Side-Chain Changes in a Minibinder for an Enoyl-CoA Hydratase/Phosphate Acetyltransferase

Target, a bifunctional enoyl-CoA hydratase/phosphate acetyltransferase from Comamonadaceae (possibly one domain of it): MADFEAAALAPVGPGYRFSRSHTFDEAQVRAFALAAGDENPLHHDAAFARGTRFGGLIASATHTTSLLMGLTASHFATKGKVLGMNFSVDLLRPVRASETVLIEWGVTSMAAHSKGGCVLELQGAIKSADDRTSVLAQGTVLFTPAS

Starting minibinder, 71 residues: SFSITIEFSTKEEFRAALEVIAERFGPEVAAAVYAFFSGSFDDDDDDDGTPRSVTFRFRDDDYADAFLLNR

Here is the predicted structure of the unmutated complex.
Amino acid sequence: MADFEAAALAPVGPGYRFSRSHTFDEAQVRAFALAAGDENPLHHDAAFARGTRFGGLIASATHTTSLLMGLTASHFATKGKVLGMNFSVDLLRPVRASETVLIEWGVTSMAAHSKGGCVLELQGAIKSADDRTSVLAQGTVLFTPAS
Amino acid sequence: SFSITIEFSTKEEFRAALEVIAERFGPEVAAAVYAFFSGSFDDDDDDDGTPRSVTFRFRDDDYADAFLLNR
């Protein structure tokens, strides 16, 4: 009889989750936009941004996306070999420059790969403190655990 | 709302995709894409043949318009 608890303890199988808190501030948001060559005043000029429907300075969409991809890469780097196959994001709403967010990923499925390792399907999100989702993501990776 | 998908299957296509991503979205996004996908193009992955993709979807028109300003 298979032990359900032992299956739930599989290192990276379905139900496995990882996350990281991140606090945005105006200096970070401006620096990221500057490096990207993005002159949009929504990322630079707080007074301008307050006058918009966004109500204040917002992080660029590429800033939030980079944090999601970076968490996947850094998390699995210590656990084995990871080969990215697909990544997608749905950008639902902006993140304010003053927000602390939770960046999270979960494994939704796992299948053996014919050449070794396993294919993991991942669902990710960036959530504000009020638990609203600003970014929804999906990824597919080939993972080979370290011995 | 709008959607951008960039596909690549080979190491050469991956390098070209990174140039497009860096131009459209900036060097930090290109670096994150590189970190996510680069292992797929190391060593003996030349017989995989599986297309890889990155997709960005904006689901709010005002946010999409804000993203596109001066890009």

The site combined a helical surface of the target, including Ala61, Thr62, Thr65 and Met69, with an exposed strand running through Met85 to Leu91. The binder laid its second helix against the helical surface and paired its second strand with the target's through backbone hydrogen bonds. Its third helix lay by the target loops carrying Asn40, Arg53 and Pro94.

Nothing was tested at the bench, so all structures and effects on binding here are a model's predictions. Each mutant was made from, and compared with, the best design so far, called the template.

1. Y63S shortened a residue in the binder's third helix, where Tyr63 had packed against the target's Ala61, Leu91, Arg93 and Pro94. Predicted binding was worse than that of the template, which was kept. The mutant could not be placed reliably on the target, so its contacts were unknown. Serine was probably too small to cover the surface that the ring had occupied.

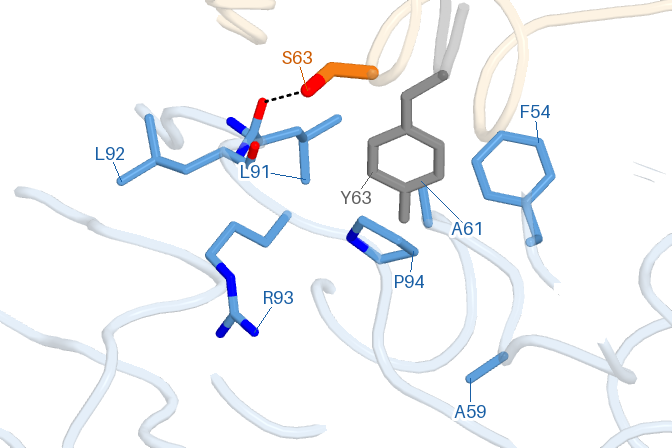
Y63S near target Ala61, Leu91, Arg93 and Pro94, with the old side chain gray, the new one orange and target residues blue. The close-ups each come from a single predicted structure, whose polar contacts are dashed; the text goes by what most predictions agree on, which may be fewer bonds.

2. Y63W put a larger ring in place of the same tyrosine, between target Ala61, Leu91, Arg93 and Pro94. The mutant was expected to be less able to bind and was set aside. Tryptophan reached the same partners, but binder Arg59 stopped packing against target Asp90. The extra bulk may have disturbed its surroundings without adding useful contact.

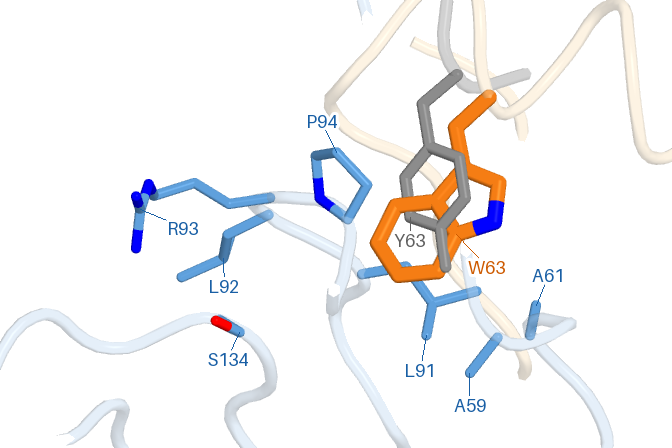
Y63W with target Ala61, Leu91, Arg93 and Pro94.

3. A32Q and F67M were made together. In the binder's second helix, Ala32 had rested on target Ser66 and Met69, while in the third, Phe67 had touched target Thr62. The pair hurt predicted binding and was dropped. No dependable pose emerged. Glutamine may have crowded a close helical contact, or methionine may have replaced the ring poorly, but the effects could not be separated.

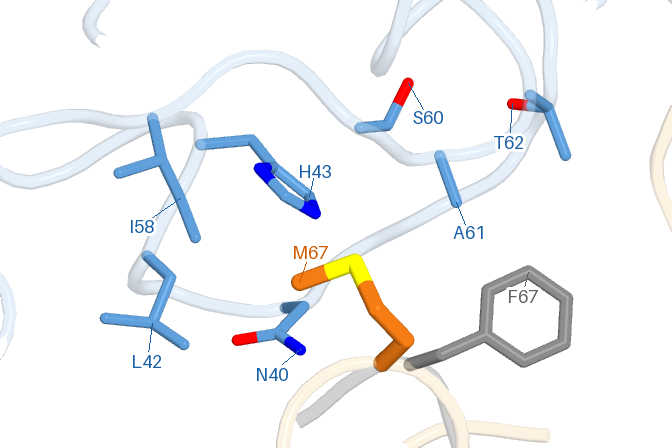
F67M, one of the paired changes, near target Asn40, Leu42, Ala61 and Thr62.

4. S53F altered the binder's pairing strand. Ser53 had made backbone hydrogen bonds to target Met85, Asn86 and Phe87, and its hydroxyl had also bonded to Asn86. The change impaired binding in the model and was not retained. The backbone bonds survived, but phenylalanine merely packed on Asn86. Elsewhere, the second helix gained contact with target Ala35 and Ala36, while binder Arg59 lost packing on Leu91 and binder Tyr63 on Ala61. A hydroxyl apparently suited the asparagine's amide better than a bulky ring did.

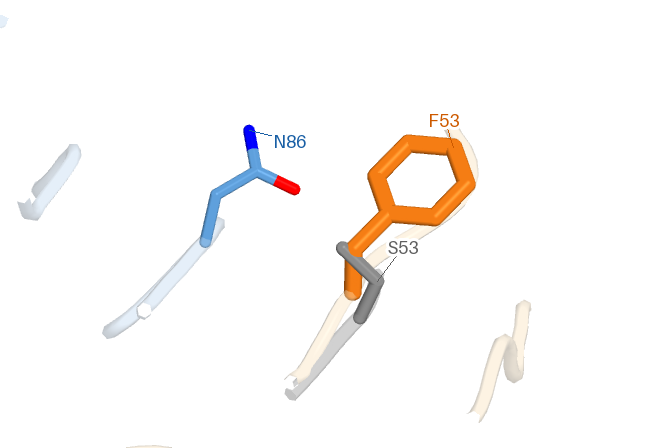
S53F beside target Asn86.

5. F56D introduced a charge into the same strand, where Phe56 had packed on target Thr65 and Val89. Binding was predicted to be far worse than that of the template, and the change was discarded. The model found no convincing arrangement of the complex. A carboxylate in this largely nonpolar space would probably give up its water without finding a compensating partner.

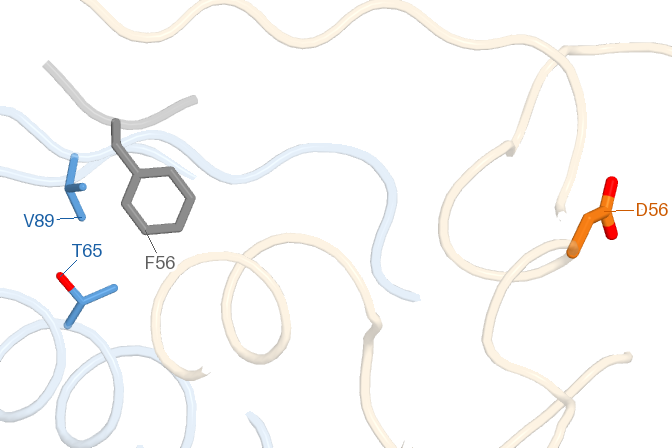
F56D with target Thr65 and Val89, the mutant superimposed on the template's pose.

6. R52K exchanged one basic residue for another at the start of the binder's pairing strand, where Arg52 had leaned on target Met85. The mutant was expected to bind about as well, so the template stood. Lysine also packed on Met85, suggesting that the contact relied on the hydrocarbon stem common to both side chains.

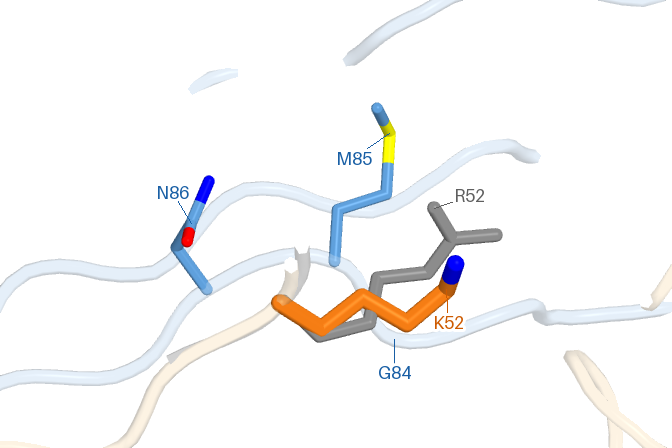
R52K with target Gly84, Met85 and Asn86.

7. D46Y fell within the binder's aspartate-rich loop, where Asp46 had no steady contact with the target. It helped predicted binding, and the mutant became the template. Tyr46 packed on target Leu83, although binder Ser40 lost its hydrogen bond to the backbone of target Gly84. Covering the leucine with an aromatic ring probably outweighed that loss.

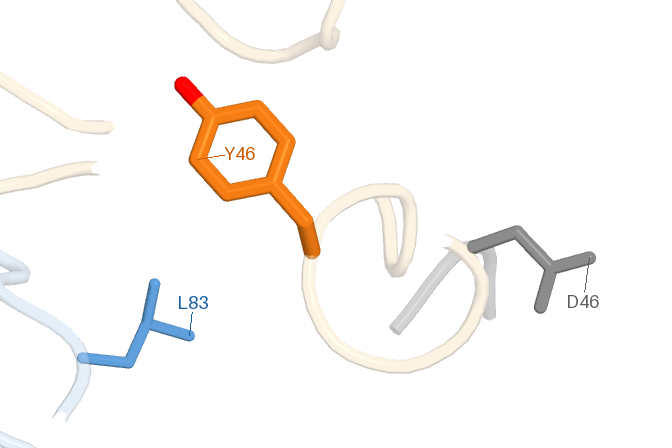
D46Y beside target Leu83, with the earlier binder superimposed on the mutant's pose.

8. R71K changed the binder's last residue, which in this template formed a salt bridge with target Asp38. The change weakened modelled binding and was left behind. Lysine held no steady contact, though binder Asn70 now touched Asp38 and the bond from binder Ser40 to target Gly84 returned. Arginine's longer reach and broader charged group may have held the carboxylate more readily.

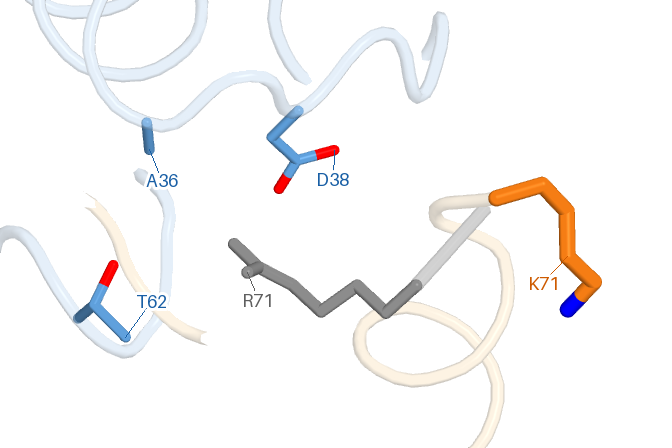
R71K near target Ala36, Asp38 and Thr62.

9. Y63W was made again, now alongside Tyr46. Binder Tyr63 still lay against target Ala61, Leu91, Arg93 and Pro94. Predicted binding was worse than that of the template, so tyrosine stayed. Tryptophan kept those partners and added Leu92. In the second helix, binder Glu28 gained target Ala35 while binder Val29 lost target Phe32. Touching more of the target evidently did not ensure a better fit, and the contacts gave no clear cause.

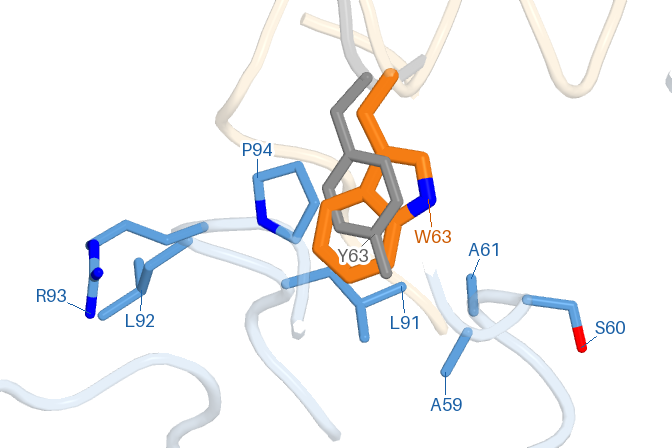
Y63W with target Ala61, Leu91, Leu92, Arg93 and Pro94.

10. V54L lengthened a side chain on the binder's pairing strand, where Val54 had packed on target Phe87. The mutant was expected to be better able to bind and became the template. Leu54 kept that contact, and nearby binder Phe56 gained one with target Leu91. The additional carbon may have filled the hydrophobic space between the proteins more snugly.

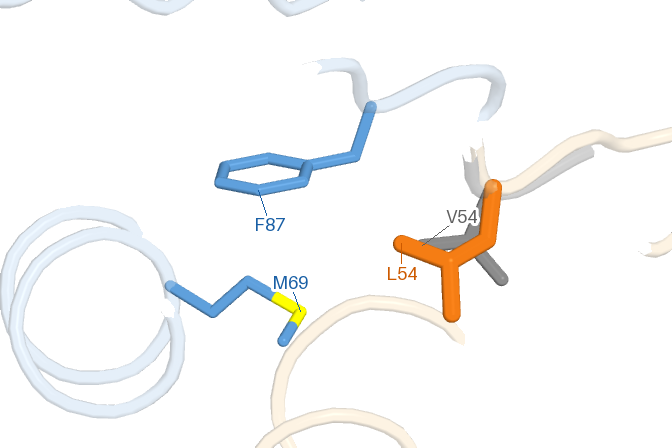
V54L with target Met69 and Phe87.

11. Y46D and D62E were combined. Binder Tyr46 had by now been packing on target Leu83 and Leu142, and Asp62, in the third helix, had formed a salt bridge with target Arg53. Together the changes hurt predicted binding, and neither was kept. Glu62 preserved the bridge, and binder Leu54 gained target Met69. Asp46 still touched Leu83 and paired with target Lys81, but lost Leu142. Given mutant 7, removal of the ring was the likelier cause, despite the new salt bridge.

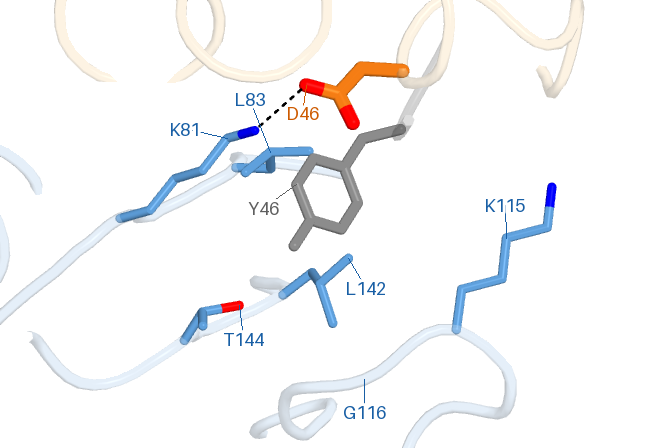
Y46D, one of the paired changes, with target Lys81, Leu83 and Leu142.

12. S53T added a methyl group to the binder serine that hydrogen-bonded to target Asn86 and paired with the backbone of Met85 and Phe87. The change made little difference to computed binding, and serine was retained. Threonine reproduced all these bonds. Set beside S53F, this suggested that the position preferred a small side chain bearing a hydroxyl.

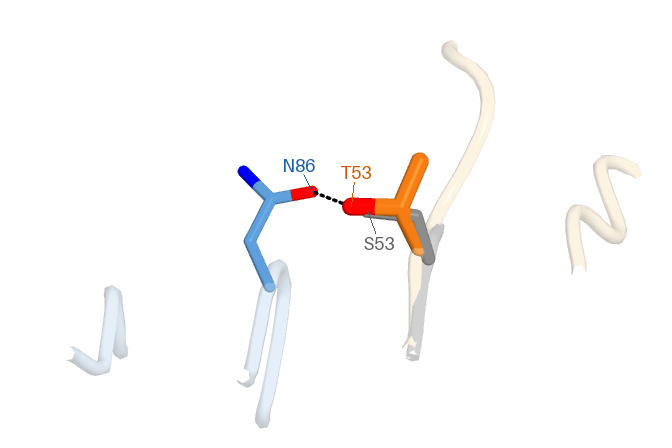
S53T beside target Asn86.

13. E28L removed a charge near the start of the binder's second helix, where Glu28 had packed on target Phe32. Binding was predicted to be worse than that of the template, which remained in place. Leucine touched both Phe32 and Ala35, but binder Pro27, Val29 and Phe36 lost contact with target Ala35, Phe32 and Met69, respectively. The local gain seemed to come at the cost of how the whole helix sat.

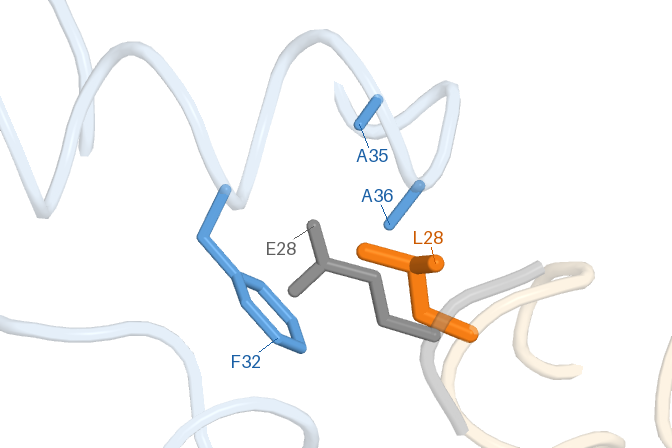
E28L with target Phe32, Ala35 and Ala36.

14. T55V replaced a hydroxyl with a methyl group on the binder's pairing strand. Thr55 had packed on target Ser88 and made backbone hydrogen bonds with Phe87 and Val89. The mutant was expected to bind better and became the template. Its contacts were the same, so they did not explain the gain. Valine favors strand conformations and may have steadied the pairing at a position where the hydroxyl had no bonding partner on the target.

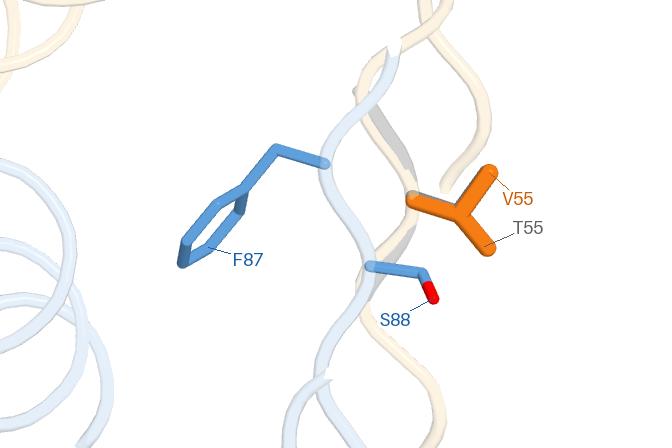
T55V with target Phe87 and Ser88.

15. V29F and F56M changed the binder's second helix and pairing strand together. Val29 had touched target Phe32 and Thr62, and Phe56 had touched Thr65, Val89 and Leu91. The pair helped predicted binding, and both entered the template. Phe29 left Phe32, kept Thr62 and took over Thr65. Met56 kept Val89 and Leu91 and reached Ala61 and Thr62. A ring supplied by the helix and a flexible chain supplied by the strand may have shared this space better, although neither change was tested alone.

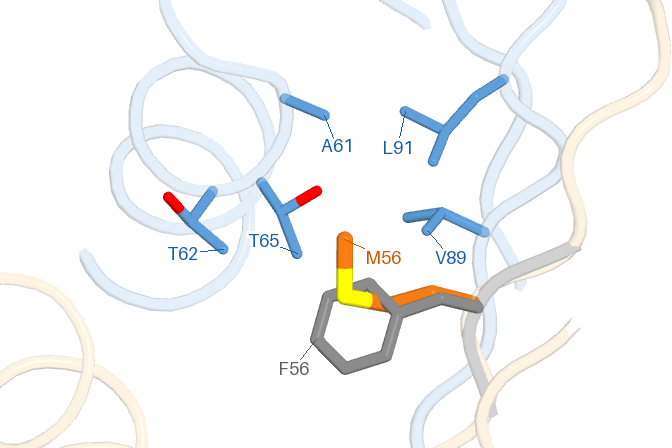
F56M, one of the paired changes, with target Ala61, Thr62, Thr65, Val89 and Leu91.

16. G39P restricted the backbone near the end of the binder's second helix, where Gly39 had only grazed target Val82 and Leu83. The change scarcely moved modelled binding and was not adopted. Proline packed on Leu83, and binder Tyr46 picked up target His113 and Leu142. These peripheral contacts may have been worth little, or been offset by strain from the proline.

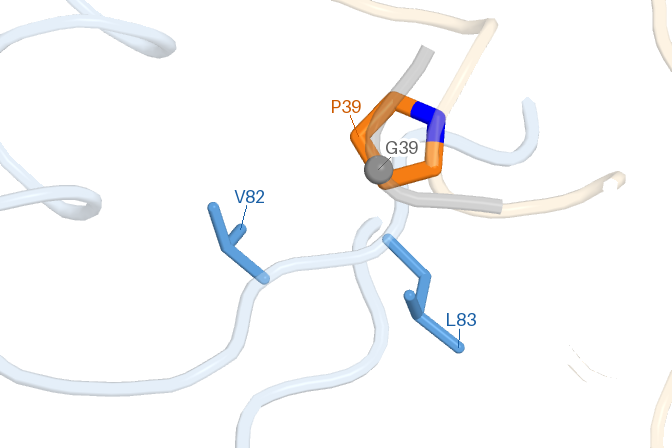
G39P with target Val82 and Leu83.

17. D62E was next made alone, lengthening the binder acid that packed against target Arg53 and formed a salt bridge with it. Predicted binding was on par with that of the template, so aspartate stayed. Glutamate kept both interactions. Elsewhere in the binder, Tyr46 gained target His113 and Leu142, Ser40 bonded to target Gly84, and Tyr63 lost target Ala61. Either acid seemed adequate, which further implicated Y46D in mutant 11.

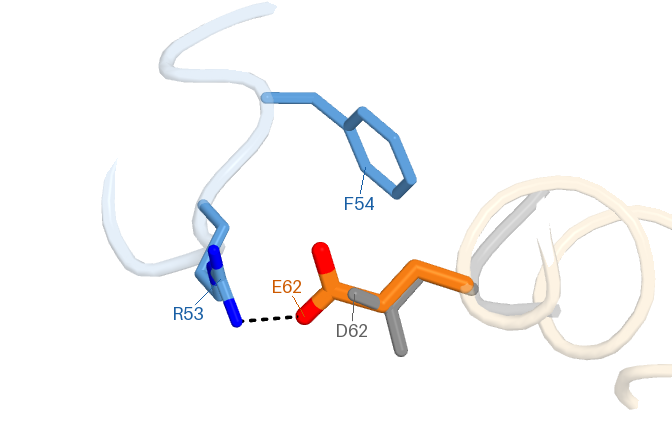
D62E with target Arg53 and Phe54.

18. F25L and N70S were introduced together. Phe25, in the binder's first helix, had packed on target Thr62, whereas Asn70, near the C-terminus, had no steady partner. The mutant was expected to be about as able to bind, and the template was unchanged. Leu25 only brushed target Ala36 and Thr62, while Ser70 hydrogen-bonded to Asp38 and packed on Asn40. Binder Tyr46 gained target Leu142, but Met56 lost target Thr62, and Leu69 lost target Asn40 and Pro41. Gains and losses may have cancelled.

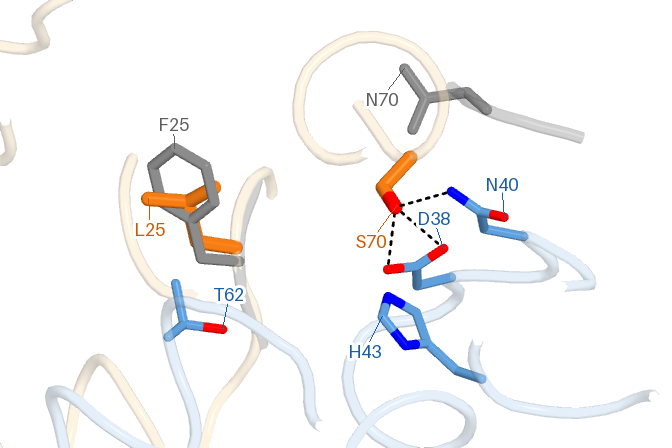
F25L and N70S with target Asp38, Asn40, His43 and Thr62.

19. D48E lengthened an acid in the binder's aspartate-rich loop, where Asp48 had made only glancing contact with target Lys115. Predicted binding was essentially unchanged, and the change was not kept. Glutamate found no steady partner, while the distant binder Leu69 gained target Leu42 and Phe48. Position 48 probably contributed little with either acid.

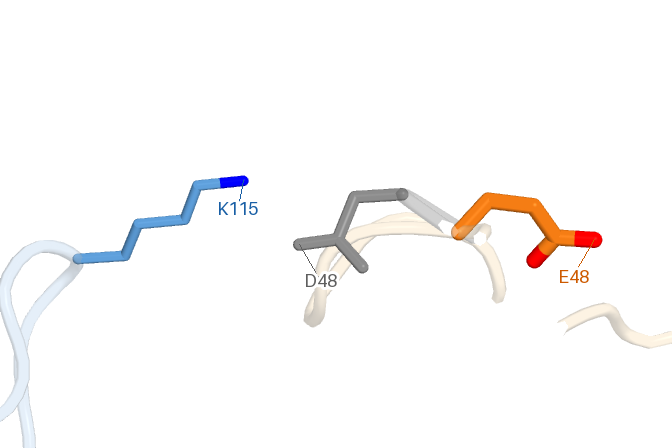
D48E near target Lys115.

The best design was mutant 15, which carried V29F, D46Y, V54L, T55V and F56M. Its interface was modelled with confidence, and it was predicted to bind far better than the starting design.

Final sequence: SFSITIEFSTKEEFRAALEVIAERFGPEFAAAVYAFFSGSFDDDDYDDGTPRSLVMRFRDDDYADAFLLNR

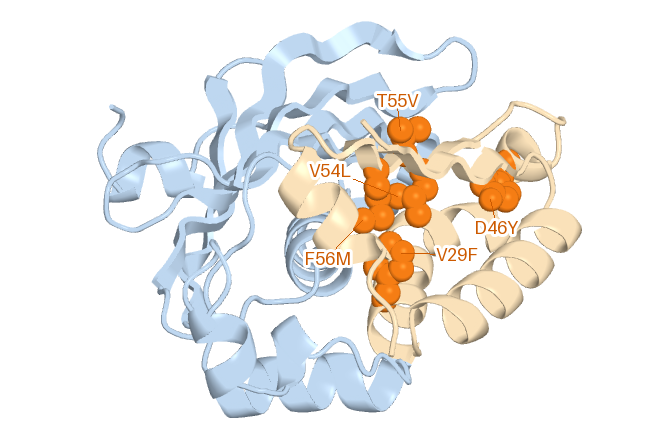
The final complex, with the target pale blue, the binder pale orange and the side chains that differ from the start shown as orange spheres.

For this target, the predictions favored a binder strand paired with target Met85 through Leu91 and backed by well-fitted hydrophobic side chains. On the binder, this meant leucine at 54 against target Phe87, valine at 55 beside target Ser88, and methionine at 56 together with phenylalanine at 29 over target Thr62 and Thr65. Binder Phe36, never varied, packed broadly around target Met69 and Phe87. Tyrosine was preferred at 63, by target Leu91 and Pro94. It was also preferred at 46, where it could reach target Leu83, although that contact was not steady in the final model.

Among the binder's polar positions, the predictions favored serine or threonine at 53 for target Asn86, either acid at 62 for target Arg53, and arginine over lysine at 71. Either basic residue served at 52, and Arg57 and Arg59, both untested, formed salt bridges with target Asp90. The predictions argued against a charge like aspartate at 56, a bulky ring at 53, serine or tryptophan at 63, leucine at 28, and the combination of Gln32 with Met67. Extra contacts did not by themselves improve predicted binding, particularly when neighboring residues lost theirs.